# Side-chain changes in a minibinder against a DUF1993 protein

The starting design was a helical minibinder of 76 residues, set against a DUF1993 domain-containing protein from an unclassified Synechococcus. Every structure and outcome here is a computed prediction, with no binding measurement behind it.

Target sequence: MSTDLHTLAIRQLKRVLSNLQEILRLAAADLEARGIDETVLLASRLYPDMFDLQQQVQAATDIARRGAARLIGEDPSSLPDNAPSFEGLIARIDTTLAQLEAFPAEAFIGKEQSSVVMPIPKSFGGGKLTFHALEFLTDFLLPNVYFHTTTAYAILRHNGVNIGKRDFLGMALSNS

Starting design: MTLREQAELLLRHPDDPEIQRELYRMAREQARETGDREAMILANRIADGAIDFGADFEERFKRIVSEAAREFLASR

In silico complex, binder last:
């Protein structure tokens, strides 16, 4: 695996989101075959205090894009929330993948030891969290994206969608 | 003041940081002391909502806290 910051961040973020996108396609096909209204599944959550499926996917895409931008000193706004639909979430992932691809590798050169600063809400005392960029990637950004993408997977699996670990890892069987 | 009254106050002043903080503190404490599951749900939604920092964080957090308060009040 390359040790440059752009490759480590962008490749992993694109891979996990691409795998989630395929999982969403499999889920949409499964729901149609079973005659299940997608809005019911999109509103499903593992527990009342957790995000629902729609929100898990939206969070994963926003955290990935904003996190990549923060590695180079930027902090863009989130995408607007989608109306609940698998098609909308799949399109959101397309948009996010294109945005991740658009980050120029040159912008990441020399950033491994730079500071990433995240503000703390006033209701929790204010101030800021500061990371070295590589530590931000490994300790916050990737775990946070994996939390939301894994939770989206778990909601789907808990509801009987025929997906497994291979789908999450992107290890498709080749029968061509 | 009760947790329900604090949640109602939050909905009247959804962007006030002190009201947000007090709602979280009261919810966490009531859940811890009494095992109140709805208070636990309220506290956890607020705490998890505070983790996702960003340029639009304050507006997103206001929405999360307001939604959590509304659902708590509806739960009886």
């Amino acid at each position: 695996m390359s040790t440059d910051l752009h490759t480590l961040a962008i490749r992993q973020l694109k891979r996990v989101l691409s795998n989630l996108q395929e999982i969403l396609r499999l889920a949409a096909a499964d729901l149609e075959a079973r005659g299940i209204d997608e809005t019911v599944l999109l509103a499903s959550r593992l527990y009342p205090d957790m995000f629902d499926l729609q929100q898990q996917v939206q969070a994963a895409t926003d955290i990935a894009r904003r996190g990549a931008a923060r590695l180079i000193g930027e902090d863009p706004s989130s995408l607007p929330d989608n109306a609940p639909s698998f098609e909308g979430l799949i399109a959101r992932i397309d948009t996010t993948l294109a945005q991740l691809e658009a980050f120029p590798a040159e912008a990441f050169i020399g950033k491994e030891q730079s500071s990433v600063v995240m503000p703390i809400p006033k209701s929790f005392g204010g101030g800021k969290l500061t990371f070295h960029a590589l530590e931000f990637l490994t300790d916050f950004l990737l775990p946070n994206v994996y939390f939301h993408t894994t939770t989206a997977y778990a909601i789907l699996r808990h509801n009987g969608v025929n997906i497994g670990k291979r789908d999450f890892l992107g290890m498709a069987l080749s029968n061509s | 003041m009760t947790l329900r009254e604090q949640a109602e106050l939050l909905l009247r002043h959804p962007d006030d940081p002190e009201i947000q903080r007090e709602l979280y503190r009261m919810a966490r404490e009531q859940a811890r002391e009494t095992g109140d599951r709805e208070a636990m749900i309220l506290a956890n939604r607020i705490a998890d909502g505070a983790i996702d920092f960003g340029a639009d964080f304050e507006e997103r957090f206001k929405r999360i806290v307001s939604e959590a308060a509304r659902e708590f009040l509806a739960s009886r």

Binder helix 3 ran through the interface. Its R37, M40, I41, N44 and R45 met the target's Y47–D49 loop, while its F53 lay against target M118, P121 and L129 and made backbone hydrogen bonds to target R66 and R70. Binder P17, Q20 and R21 covered target S123, and binder Y24, I46, A50 and F61 gathered around target F124.

Substitutions always refer to the binder. Each design was built on the current lead, initially the starting design.

## Design 1: R45K/F53L/E58R

R45K/F53L/E58R was a large predicted loss. Leucine removed the aromatic ring beside target M118 and P121, but the binder could not be placed reliably, so no new contacts were available to explain the result.

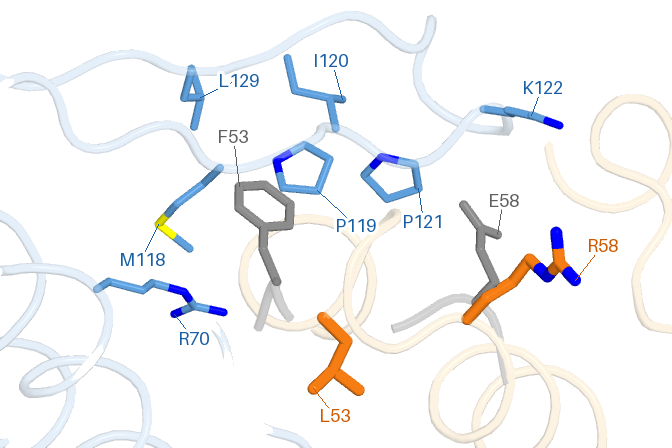
F53L and E58R laid onto the earlier pose near target M118, P121 and K122, with old side chains gray, new ones orange and target residues blue. These views use one predicted model apiece and draw its polar contacts as dashes; the text goes by what most predictions agree on, which may be fewer bonds.

## Design 2: R45K/I51T/K62L

R45K/I51T/K62L was predicted to be harmful. Lysine left a positive charge near the target's own R45, and the smaller, polar threonine gave up most of the packing on target F140. Binder position 62 had no lasting contact either way. Weaker hydrophobic packing may have contributed.

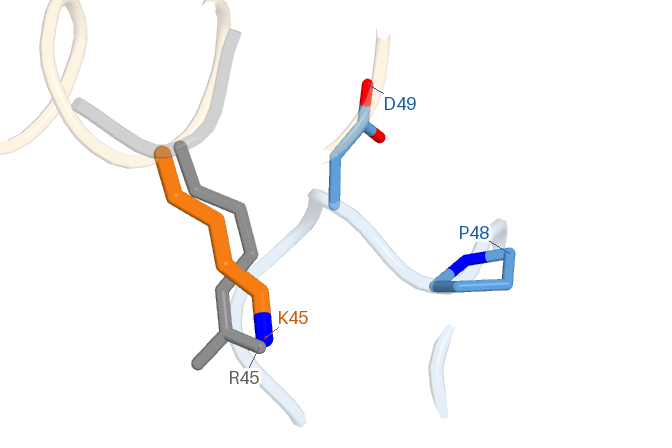
R45K beside target P48 and D49.

## Design 3: R21N/R60Y/F61M

R21N/R60Y/F61M brought a predicted loss. The shorter asparagine still touched target S123 but lacked arginine's hydrogen bonds to the backbone of target K122 and S123, a plausible cost. Methionine stayed against target F124, and tyrosine only grazed target F51.

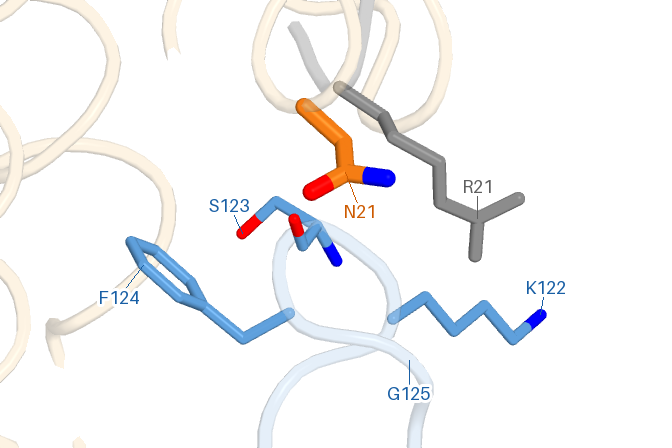
R21N beside the target's K122–G125 segment.

## Design 4: I41L/F53M/E58L

The prediction for I41L/F53M/E58L was a loss. Binder L41 preserved the contacts with target Y47–D49, whereas methionine did not reproduce the ring's packing on target M118, P121 and L129. That may have mattered, although binder position 58 also lost its faint contacts.

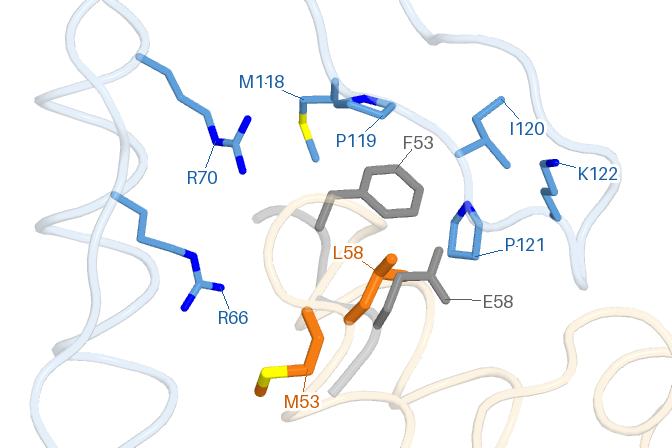
F53M and E58L near target R66, M118 and P121.

## Design 5: Q20G

Q20G alone was predicted to be harmful. Glutamine had rested on target S123, which glycine hardly reached. Glycine also makes helices less stable, so both lost contact and a looser helix 2 could have been responsible.

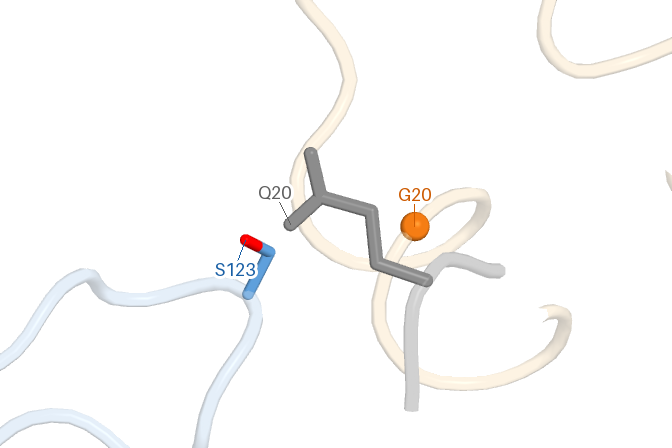
Q20G next to target S123.

## Design 6: Q20T/A55R/D56L

Q20T/A55R/D56L was predicted to be very harmful. Binder Q20 had touched target S123, and the backbone of binder A55 had hydrogen-bonded to target D75. No dependable arrangement emerged afterward, leaving the cause unresolved.

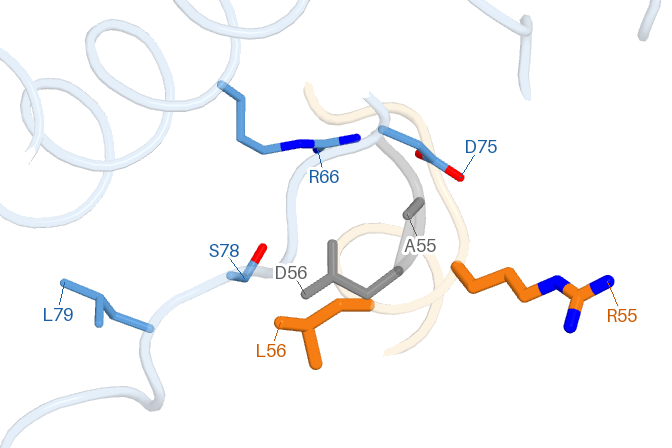
A55R and D56L with target R66, D75, S78 and L79.

## Design 7: M40F/F53V/E58L

A large predicted loss followed M40F/F53V/E58L. The substitutions enlarged the residue against target Y47 and shrank the one against target M118 and P121. Either could have spoiled the fit, but the modelled complex was too uncertain to tell.

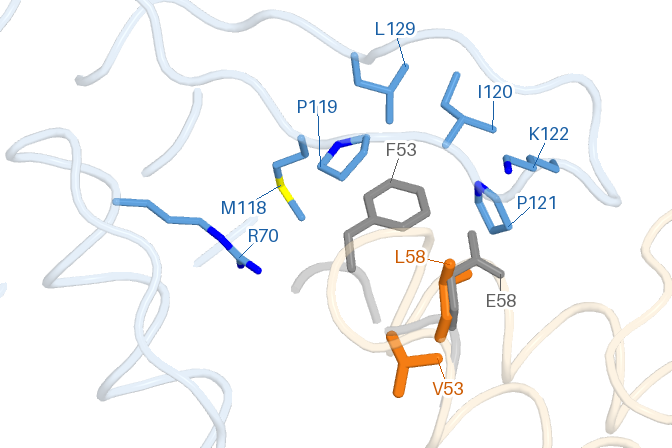
F53V and E58L laid onto the earlier pose near target M118, P121 and L129.

## Design 8: R45P

R45P by itself was a large predicted loss. Proline kept contact with target D49 and removed the like charge near target R45, but binder I41 came away from target Y47 and D49. Proline lacks the amide hydrogen used in helical bonding, so it probably disturbed helix 3.

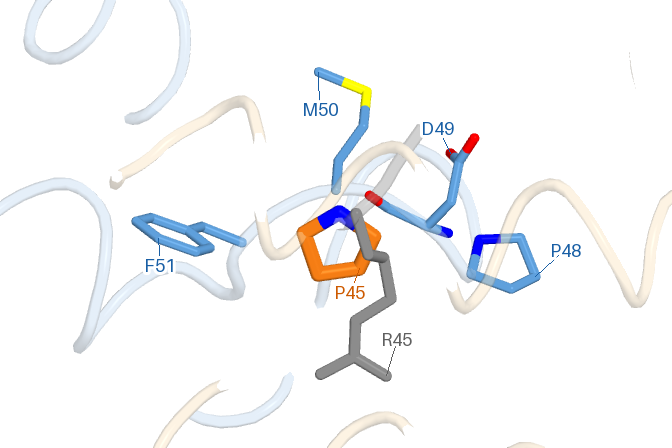
R45P beside the target's P48–F51 segment.

## Design 9: R37L/F53D/E58D

R37L/F53D/E58D was predicted to be harmful. Leucine could not supply arginine's hydrogen bond to target Y47. Binder D53 retained contact with target M118 and R66 but no longer packed against target P121 or L129. Losses at either end of helix 3 may have counted.

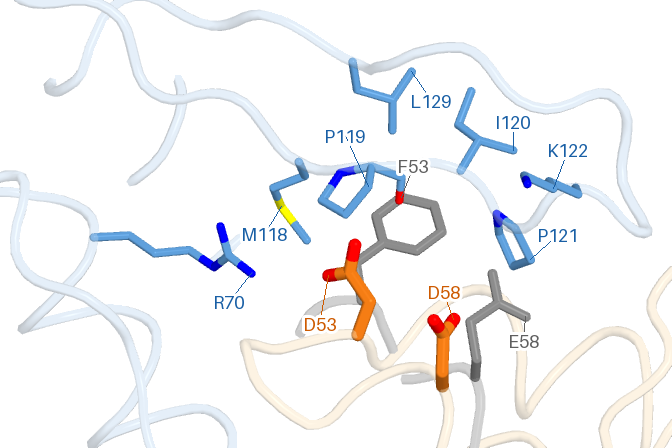
F53D and E58D near target M118, P121 and L129.

## Design 10: R21N/R45Y/A55L

R21N/R45Y/A55L came out as a predicted loss. Tyrosine spread across target D49, M50 and F51 and hydrogen-bonded to target Q55. However, binder position 21 lost its hydrogen bond to target K122, and position 55 its backbone bond to target D75. Any benefit from tyrosine was apparently outweighed.

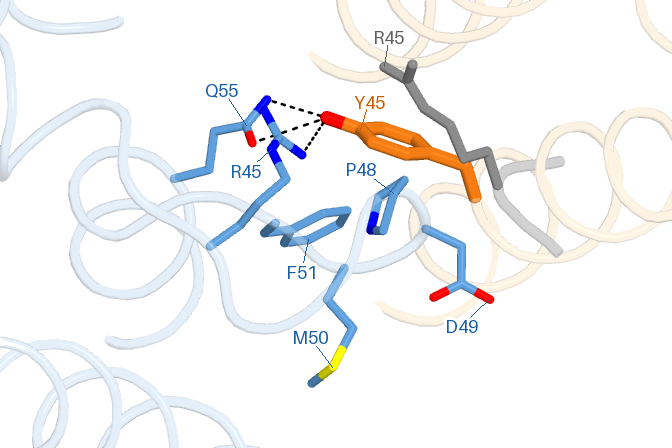
R45Y among target D49, M50, F51 and Q55.

## Design 11: P17M/F53D/A55L

P17M/F53D/A55L was predicted to be harmful. Aspartate formed salt bridges with target R66 and R70, and leucine met target R70, P76 and P119, while methionine kept target K122 but lost S123. The new charge pairs may not have repaid the lost packing, since exposed salt bridges compete with water.

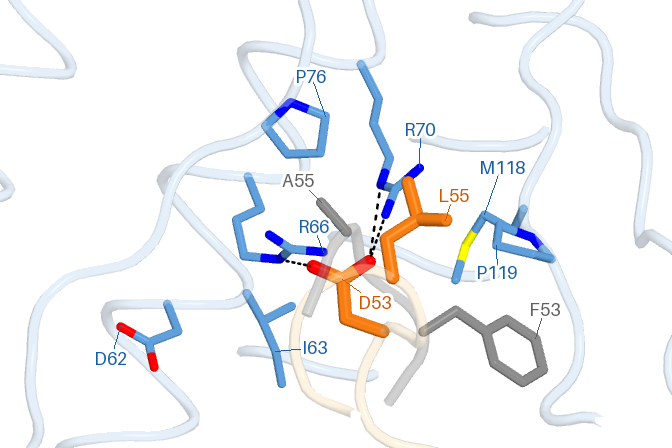
F53D and A55L near target R66, R70, P76 and P119.

## Design 12: R60F

R60F gave a predicted loss. Arginine had only brushed target D62, S78 and D81, whereas phenylalanine settled against D81. The binder shifted, separating its F57 from target P121 and its F61 from target F124. A nonpolar ring was probably a poor match for this acidic patch.

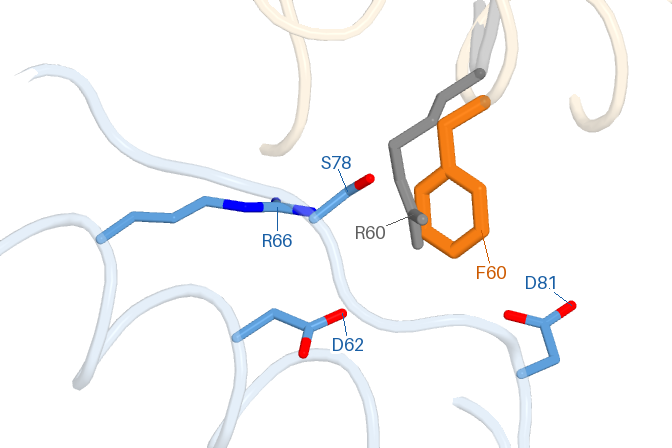
R60F near target D62, R66, S78 and D81.

## Design 13: A47L/F53Y/D56E

A47L/F53Y/D56E was predicted to be helpful and became the current lead. The binder shifted, and leucine packed against target F124, which alanine had scarcely reached. Tyrosine occupied a different site from phenylalanine, against target F51, A59 and D62, hydrogen-bonding to D62 and the A59 backbone. Glutamate, longer than aspartate, formed a salt bridge with target R70 and touched target P119.

Added reach and tyrosine's hydroxyl plausibly outweighed lost contacts, such as binder M40 on target Y47. No substitution was tested alone, so the credit belonged to the set.

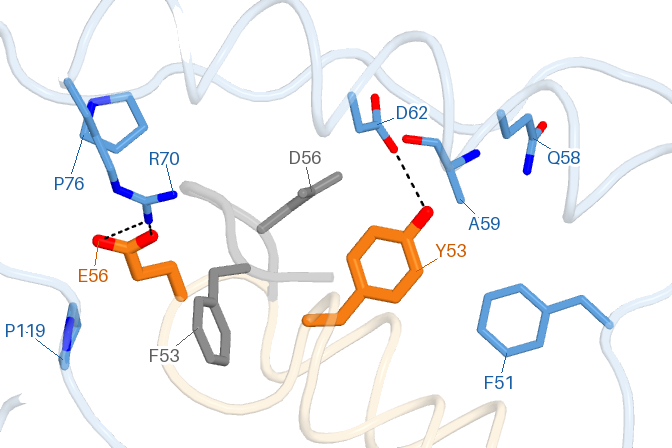
F53Y and D56E near target F51, A59, D62, R70 and P119, with the old binder laid onto the new pose.

## Design 14: F57D

F57D, added to A47L/F53Y/D56E, was a predicted gain and was carried forward. In the shifted arrangement, phenylalanine had lain against polar target D62, R66, S77 and S78, whereas aspartate only skimmed S78. Elsewhere, binder D48 met target F51 and binder R60 met target D81, although binder Y53 left target F51. Removing a bulky ring from polar surroundings may have let neighboring residues settle better.

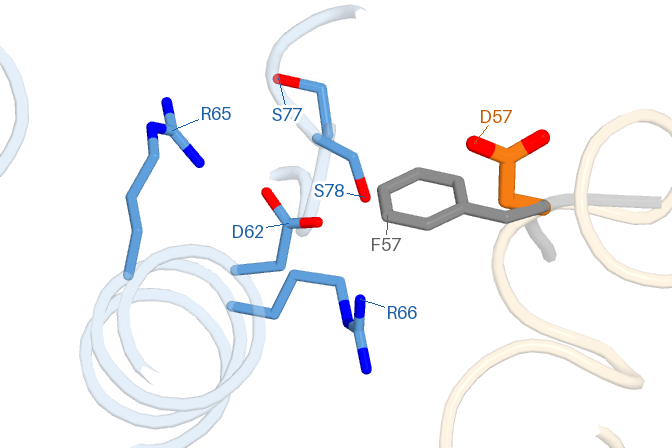
F57D near target D62, R66, S77 and S78.

## Design 15: G49A

G49A was predicted to be harmless but brought no clear gain, so the current lead stayed. Both residues made only glancing contact with target F51, and binder D48 and I64 lost their packing on it. Alanine's preference for helices may have offset those losses.

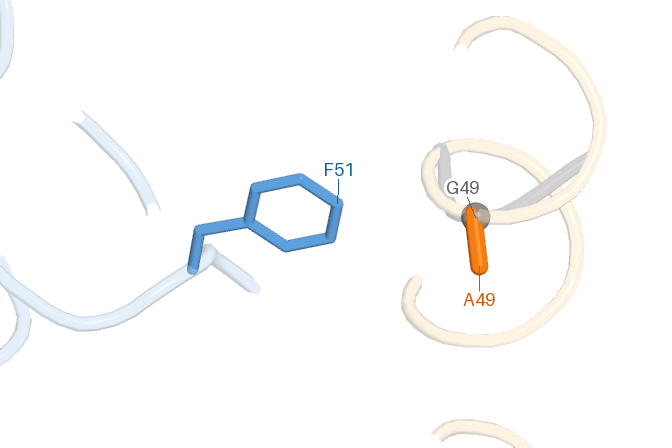
G49A next to target F51.

## The final design: A47L/F53Y/D56E/F57D

Design 14 was the best overall, a large predicted gain over the start, with a confidently modelled interface.

Final sequence: MTLREQAELLLRHPDDPEIQRELYRMAREQARETGDREAMILANRILDGAIDYGAEDEERFKRIVSEAAREFLASR

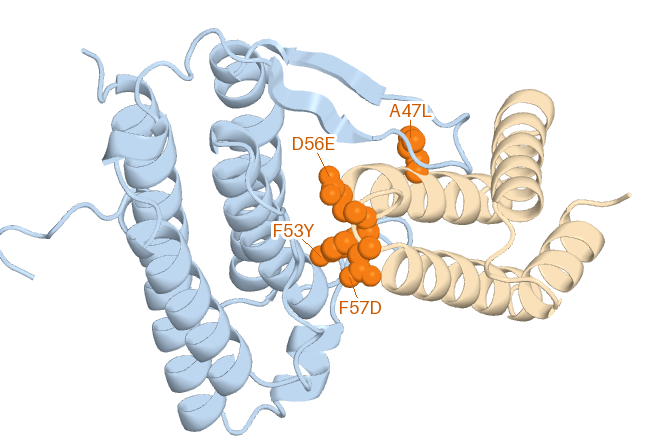
The final complex, with the target pale blue, the binder pale orange and the A47L/F53Y/D56E/F57D side chains as orange spheres.

## What this target wants from a binder

The predictions favored nonpolar cover for target F124, supplied by binder Y24, I46, L47 and A50, with binder P17, Q20 and R21 against neighboring target S123. At the target's Y47–F51 loop, they favored an intact helix 3, with hydrogen bonds from binder R37, N44 and R45 and packing from binder I41 and D48, joined by I64 from helix 4.

The charged region was best matched by polar side chains. Binder Y53 offered a ring and a hydrogen bond to target D62, binder D52 bonded to target N144 and H148, and binder E56 paired with target R66 and R70. In that arrangement, a small acidic residue was preferred to phenylalanine at binder position 57. Binder R60 paired with target D62 and D81, binder R63 with target D81, and binder E67 with target R45.

The predictions disfavored glycine at binder position 20, phenylalanine at 60 and especially proline at 45. Designs with leucine, methionine, valine or aspartate at binder position 53, or asparagine at 21, also fared worse, though always alongside other substitutions. Keeping an aromatic residue at 53 and arginine at 21 was therefore a more tentative preference.